# Side-chain choices in a minibinder for a CRISPR type III-associated protein

The target was a CRISPR type III-associated protein domain-containing protein from Bacteroidota.

Target sequence: MELTYKITFLSDWHCGSGLSGGAEADATVIKDDRNLPYIAGKTIKGLLKEALEEMYEVKPDTKEKICIDELLGYEIKDEKTKKVIETKSGIAFFSNATLPKEEKEDITPVLSDFLYRNIASTQIEKNGTAKDNSLRVMEVCIPITLEGRITGIASEKQIELLTNALKWVRHLGVNRNRGLGRCKFEITPKSN

Starting binder sequence: MTIKFDASGIYKEAALSMFLELIRSGAKPKKLDIKVIIENDGKTEEYDVTAEDDDLEELIREAAEQLKEIRRKNPGMEVLSISMTITER

Here is the predicted structure of the unmutated complex.
Amino acid sequence: MELTYKITFLSDWHCGSGLSGGAEADATVIKDDRNLPYIAGKTIKGLLKEALEEMYEVKPDTKEKICIDELLGYEIKDEKTKKVIETKSGIAFFSNATLPKEEKEDITPVLSDFLYRNIASTQIEKNGTAKDNSLRVMEVCIPITLEGRITGIASEKQIELLTNALKWVRHLGVNRNRGLGRCKFEITPKSN
Amino acid sequence: MTIKFDASGIYKEAALSMFLELIRSGAKPKKLDIKVIIENDGKTEEYDVTAEDDDLEELIREAAEQLKEIRRKNPGMEVLSISMTITER
Repeated sequence: MELTYKITFLSDWHCGSGLSGGAEADATVIKDDRNLPYIAGKTIKGLLKEALEEMYEVKPDTKEKICIDELLGYEIKDEKTKKVIETKSGIAFFSNATLPKEEKEDITPVLSDFLYRNIASTQIEKNGTAKDNSLRVMEVCIPITLEGRITGIASEKQIELLTNALKWVRHLGVNRNRGLGRCKFEITPKSN
Repeated sequence: MTIKFDASGIYKEAALSMFLELIRSGAKPKKLDIKVIIENDGKTEEYDVTAEDDDLEELIREAAEQLKEIRRKNPGMEVLSISMTITER
């Protein structure tokens, strides 16, 4: 079974590598080889995993947790040592979320730079002067719509869980407290 | 013939939208005239961008580079309006 969706960003957004723990390493937006933005499938998976965990805390359901663990995978840990003994892979595949095909074709190299801008802040020193002491610069992408798909879904219950999780996500990327990354996920009809 | 495109909002988003609308329109312009109105340091400023070429891709490239230069010289600017008028061949 397969689920397709779109992400509409309502504000500027920044999605880095997702594997980096350092903000310096994620100063730029992840781009493909055509200078177009995308969100890695593992980032989508992580967002949905977090959403499903939050929903479980609100309304615990053991049968749903089993469906979620099959879908996303899980870790088996030794209770005493807290070490991971084994990792079970999930059955679902999460594609990258990318620009629609028409926009990929229309946004030529000369236009791709318009997708990005830098945001910066200048710290005011206590003596009232604003100077070049550690100007912080981060690249963001403008509000756009991306598309993605999830495949390898085994049941209608898993479709329902993923649909609810997609609708649960309201922010993606860094600095949600600064108004970045506001988004809306919508399920889309599959095309023939 | 004169065709006009207008946009407001975030500068790069507005500029991209205008160029995409031009590309999708199927028009064959020989000239682009873009008026940009910005607010910078509490003052309103107006810029005129002109590009003229028989090749649509080159026309867009010339206009886009001028728009990028306006932004580069005014890094803190807020765009108030951006409009494009094309003259067809």

All structures and binding outcomes here were predicted by computation, and none was measured in the laboratory.

## The rim of the interface

Round 1 applied Ile10Ser + Glu13Gln to the starting binder, the first reference. Ile10, in a loop, had grazed target Arg117, while Glu13, in helix 1, lay against target Ile142. Predicted binding was stronger, and the variant became the reference. Ser10 brushed target Ile142, and Gln13 reached both target Ile142 and Pro143. A neutral amide may suit this nonpolar patch better than a carboxylate, although neither substitution was tested alone.

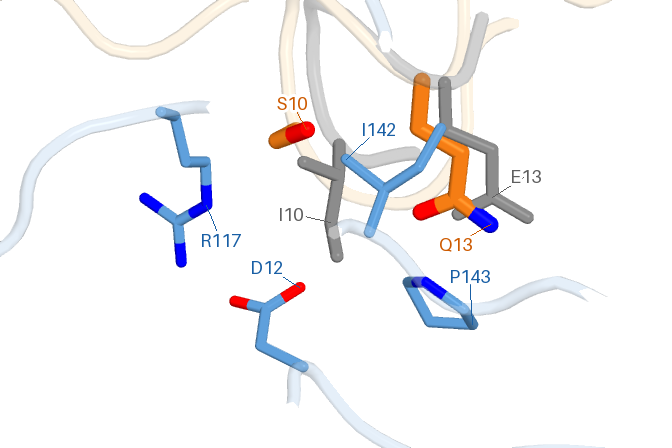
Ile10Ser + Glu13Gln near target Arg117, Ile142 and Pro143, with old side chains gray, new ones orange and target residues blue. Only one of the repeated predictions is pictured each time, with dashes for its possible hydrogen bonds; some don't hold up in repeat predictions, and the text doesn't count them.

Round 2 made Arg61Met + Lys68Arg in helix 2. Arg61 had rested on target Val110. Lys68 had hydrogen-bonded to that valine's backbone, formed a salt bridge with target Asp113 and touched target Phe114. The pair was expected to hurt and was dropped. Both new residues kept the old contacts, which left the decline unexplained.

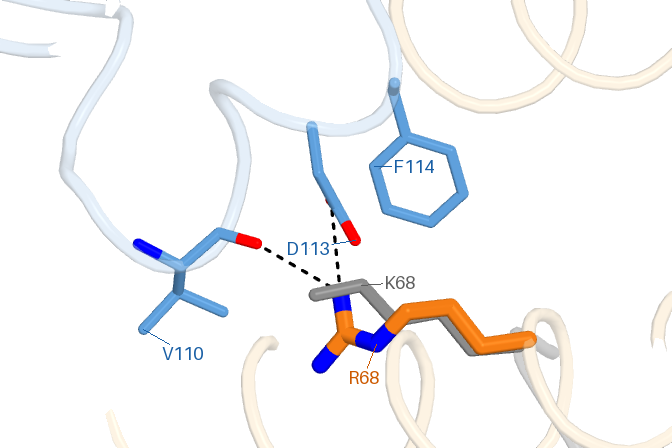
Lys68Arg beside target Val110, Asp113 and Phe114.

In round 3, Ile23Trp enlarged a helix 1 residue that had only skimmed target Asp106 and Leu111. Predicted binding weakened, so the reference stood. Trp23 lay against target Asp106 and Thr108, and binder Arg24 added packing against Asp106, but binder Lys68 lost its hydrogen bond. The bulky indole may have shifted how the binder sat.

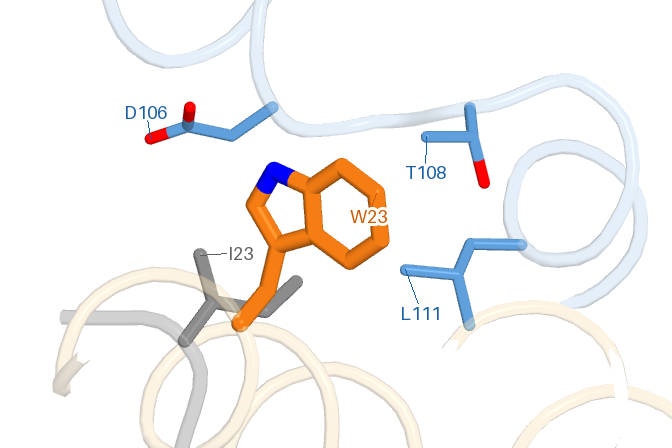
Ile23Trp with target Asp106, Thr108 and Leu111.

Round 4 tried Ser17Gln + Asp48Asn, in helix 1 and strand 3 respectively, where neither residue had made lasting contact with the target. Predicted binding was essentially unchanged, and the pair was not kept. The new amides also stayed clear of the target, probably explaining the indifference.

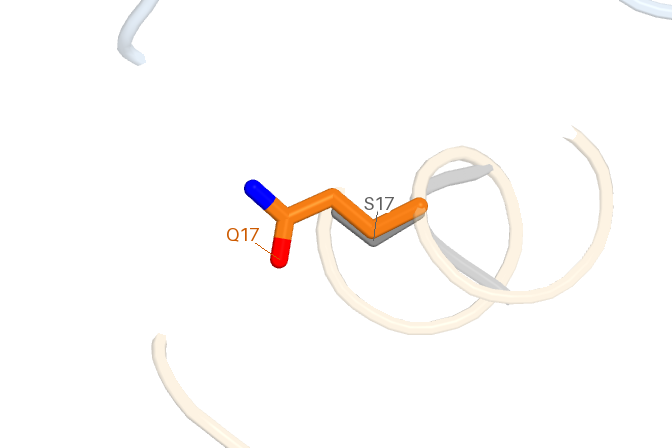
Ser17Gln, with no target residue near enough to draw.

## The surface facing target Phe114

Round 5 introduced Ala64Trp in helix 2, where the alanine's methyl group had met target Phe114. Predicted binding was far weaker, and alanine stayed. The binder could no longer be placed reliably on the target, suggesting that there was no room for an indole.

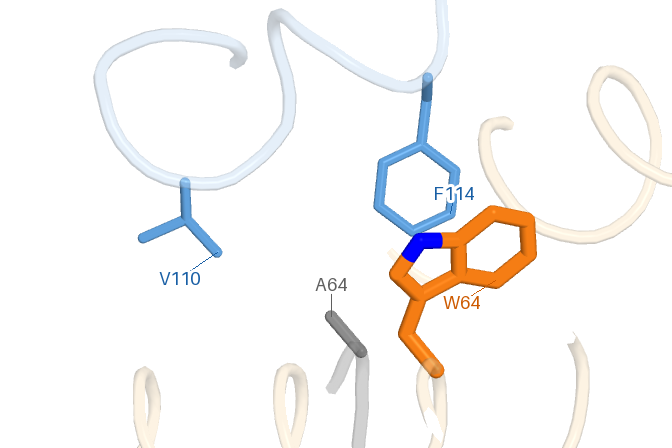
Ala64Trp beside target Val110 and Phe114.

Round 6 combined Lys12Tyr + Ala64Tyr. Both original residues had touched target Phe114, and Lys12, in helix 1, had also hydrogen-bonded to the backbone of target Asp113 and Tyr116. The combination was expected to hurt severely and was discarded. No dependable complex emerged. Crowding at position 64 was plausible, but this round could not separate the two effects.

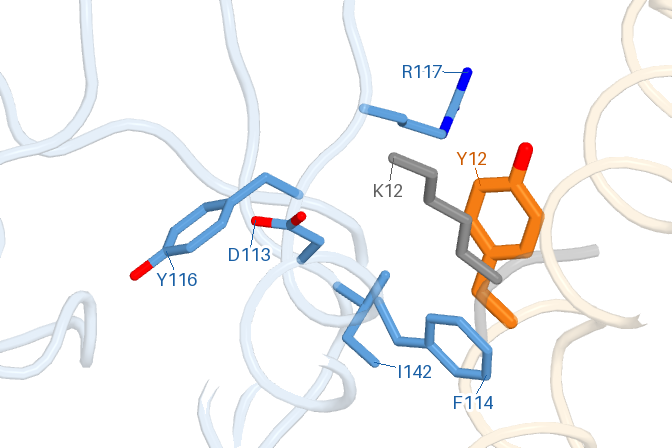
Lys12Tyr among target Asp113, Phe114, Tyr116, Arg117 and Ile142.

In round 7, Ala64Leu exchanged the methyl against target Phe114 for a branched aliphatic chain. Predicted binding fell sharply, leaving the reference in place. The binder's position was uncertain, so even a moderately sized hydrophobic residue seemed too large.

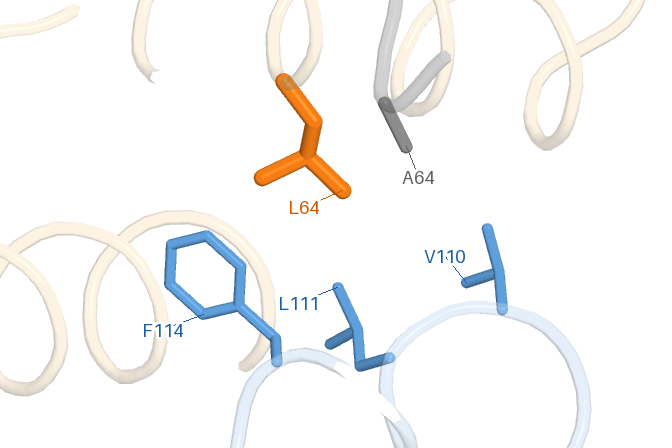
Ala64Leu near target Val110, Leu111 and Phe114.

Round 8 tested Ala64Phe at the same contact with target Phe114. This variant was rejected, with much weaker predicted binding. Aromatic rings can stack favorably given space, but the lack of a well-defined complex suggested that this site offered too little.

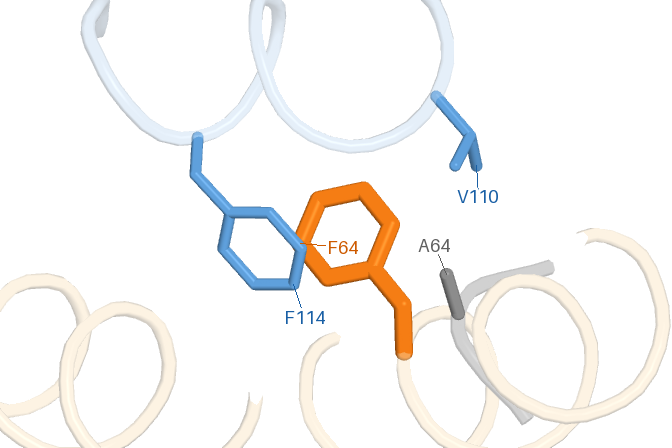
Ala64Phe with target Val110 and Phe114.

Round 9, Ala15Trp + Ala64Arg, replaced two alanines that had contacted target Phe114 from helices 1 and 2. A large loss of binding was predicted, and both alanines were retained. The model settled on no trustworthy arrangement. Either long side chain could have kept the helices from closing around the target's ring.

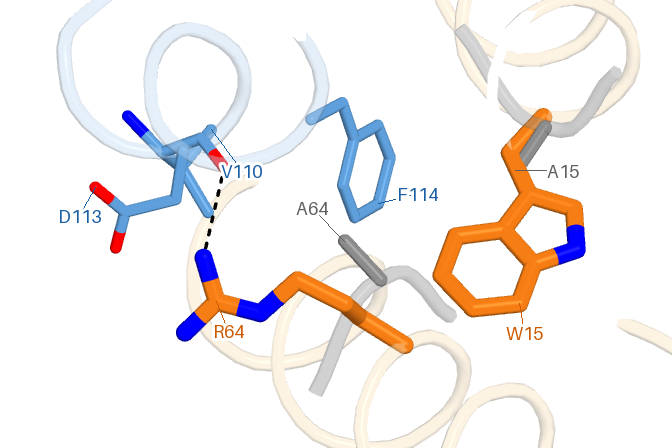
Ala15Trp + Ala64Arg around target Val110, Asp113 and Phe114.

## Helix 1 and the preceding loop

Round 10 made Lys12Tyr + Arg24Asn. Lys12 had supplied hydrogen bonds to the target backbone, and Arg24 had formed salt bridges with target Glu103 and Asp106. Predicted binding was weaker, and neither was carried forward. Tyr12 kept only the contact with target Phe114, Asn24 hydrogen-bonded to target Asp106, and binder Lys68 lost its bond to target Val110. The lost polar interactions may have mattered, though the cost could not be assigned to one substitution. The milder decline than in round 6 pointed to Ala64Tyr as a major problem there.

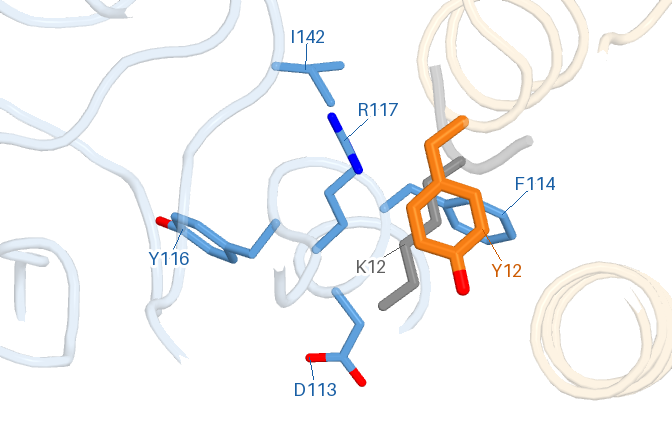
Lys12Tyr beside target Asp113, Phe114, Tyr116, Arg117 and Ile142.

In round 11, Ser10Trp altered the loop residue that had lightly touched target Ile142. It was expected to hurt, so serine remained. Trp10 found no stable partner, and binder Leu16 lost contact with target Phe114. The large ring may have disturbed the neighboring helix while contributing nothing itself.

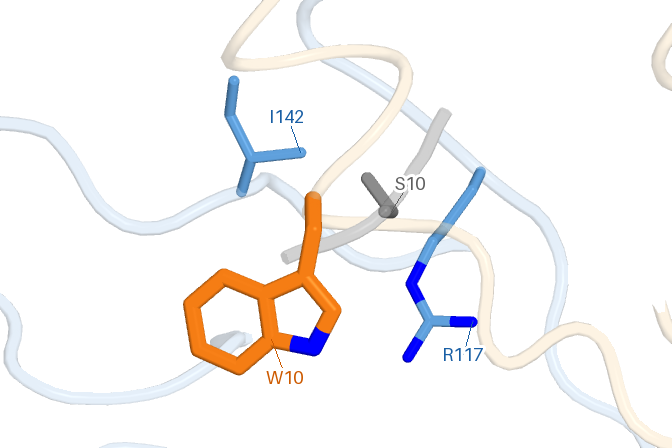
Ser10Trp near target Arg117 and Ile142.

Round 12, Phe19Tyr, added a hydroxyl to the helix 1 ring that had nestled against target Leu111 and Phe114. Predicted binding dropped steeply, and the reference held. No reliable structure was available to inspect, but burying a hydroxyl without a hydrogen-bond partner is costly and was a likely cause.

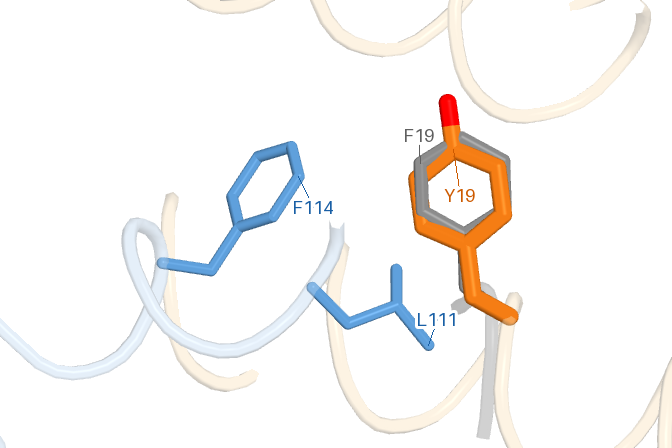
Phe19Tyr with target Leu111 and Phe114.

## Contacts along both helices

Round 13 made Lys68Leu in helix 2. The lysine had engaged the backbone of target Val110, the charge of target Asp113 and the ring of target Phe114. The substitution was expected to help and entered the reference. Leu68 gave up both polar interactions but stayed against the ring. Elsewhere, binder Ile23 settled onto target Asp106, and binder Leu20 left target Ile107. Nonpolar cover for Phe114 was perhaps worth more than polar bonds that compete with water.

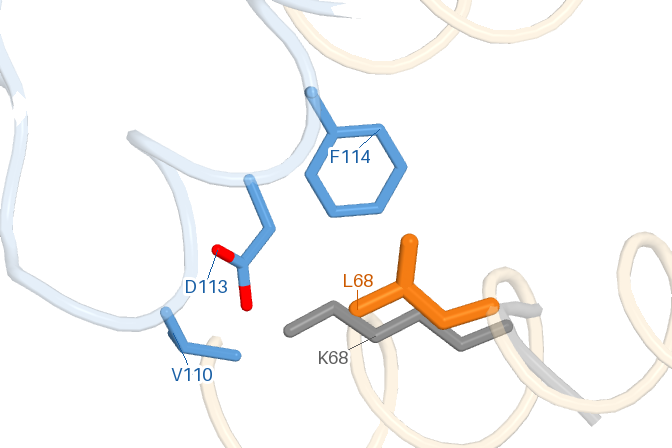
Lys68Leu beside target Val110, Asp113 and Phe114.

In round 14, Ile60Val shortened a helix 2 residue lying against target Leu111. It made no appreciable difference to predicted binding, and isoleucine was kept. Valine preserved the contact, so the extra carbon appeared dispensable.

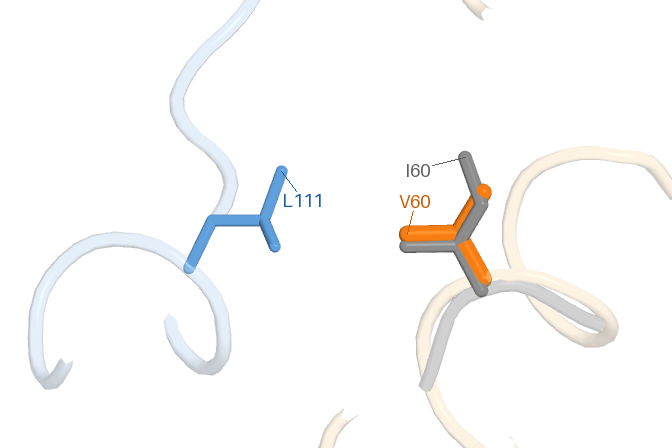
Ile60Val next to target Leu111.

Round 15 placed Lys12Pro early in helix 1, where lysine had touched target Phe114 and bonded to the backbone of target Asp113 and Tyr116. Predicted binding strengthened, making this variant the reference. Pro12 fitted against target Phe114, Arg117 and Ile142. Binder Arg71 took over the backbone hydrogen bonds and no longer sat near the like charge of target Arg117, which binder Ser10 now contacted. Proline is often tolerated in a helix's first turn, and here it probably improved packing while freeing a site for Arg71.

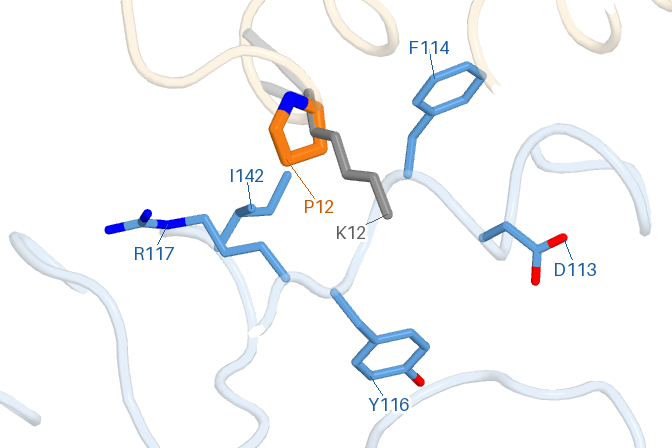
Lys12Pro among target Asp113, Phe114, Tyr116, Arg117 and Ile142.

Round 16 tried Ala15Met + Phe19Val in helix 1. Both original residues had contacted target Phe114, and Phe19 had also met target Leu111. The pair was expected to hurt greatly and was set aside. The binder lacked a dependable placement. Added bulk at one position apparently could not replace a ring removed from the other, though either change alone might have been responsible.

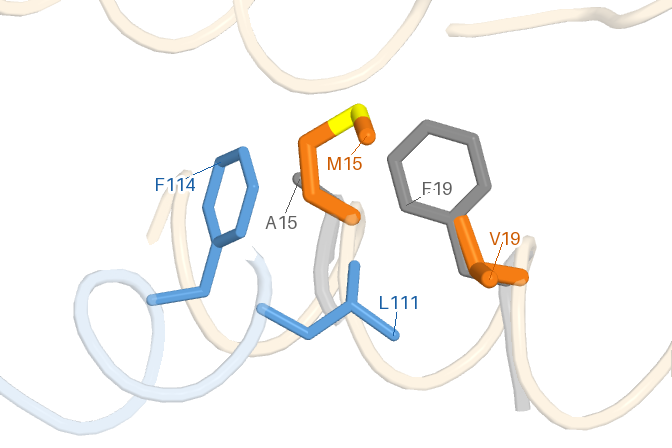
Ala15Met + Phe19Val with target Leu111 and Phe114.

In round 17, Leu20His changed a helix 1 residue that had leaned on target Asp106. Predicted binding was far weaker, and leucine was retained. His20 touched target Ile107 instead. Binder Ser10 lost contact with target Arg117, binder Phe19 with target Phe114, and binder Arg24 lost its salt bridge to target Glu103. Such scattered losses suggested that the polar ring had displaced the helix.

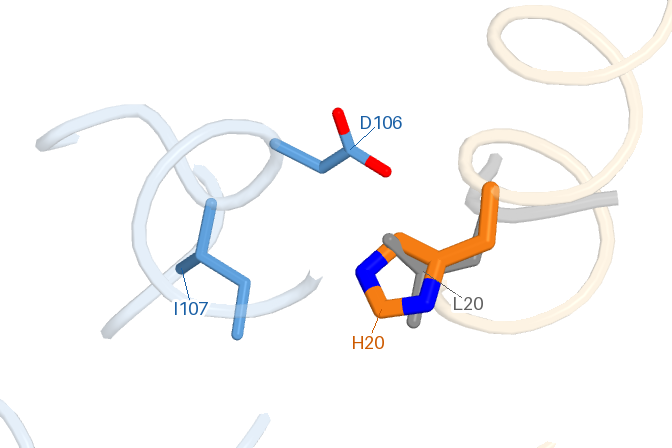
Leu20His near target Asp106 and Ile107.

## The interface as a whole

The best design was the reference from round 15, carrying Ile10Ser + Lys12Pro + Glu13Gln + Lys68Leu. Its interface was modelled with confidence, and its predicted binding was far stronger than that of the starting binder.

Final binder sequence: MTIKFDASGSYPQAALSMFLELIRSGAKPKKLDIKVIIENDGKTEEYDVTAEDDDLEELIREAAEQLLEIRRKNPGMEVLSISMTITER

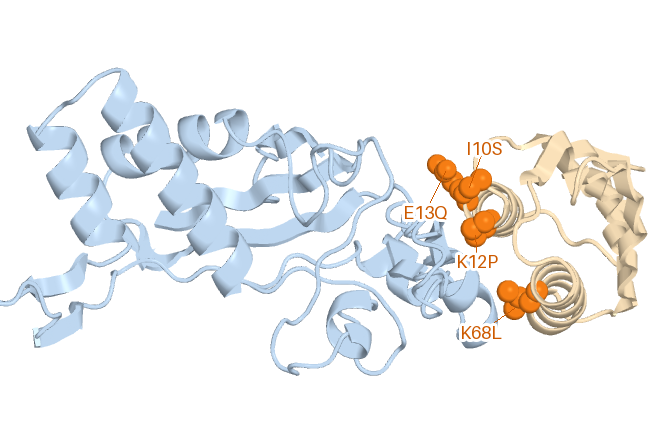
The final complex, with the target pale blue, the binder pale orange and side chains differing from the start as orange spheres.

The predictions favored a close, nonpolar enclosure for target Phe114, formed by binder Pro12, Ala15, Phe19, Ala64, Leu67 and Leu68. Binder Leu16 extended this surface to target Leu115, and either isoleucine or valine at position 60 covered target Leu111. Around that center, the favored design had Leu20 against target Asp106, Arg24 paired with target Glu103 and Asp106, Arg71 bonded to the target backbone, and neutral Ser10 and Gln13 at the edge.

The predictions argued most strongly against enlarging binder Ala64, adding a hydroxyl to Phe19 or replacing Leu20 with histidine. Tryptophan at position 10 or 23 was also disfavored. Keeping Ala15 small appeared prudent, although larger residues there were tested only alongside other substitutions.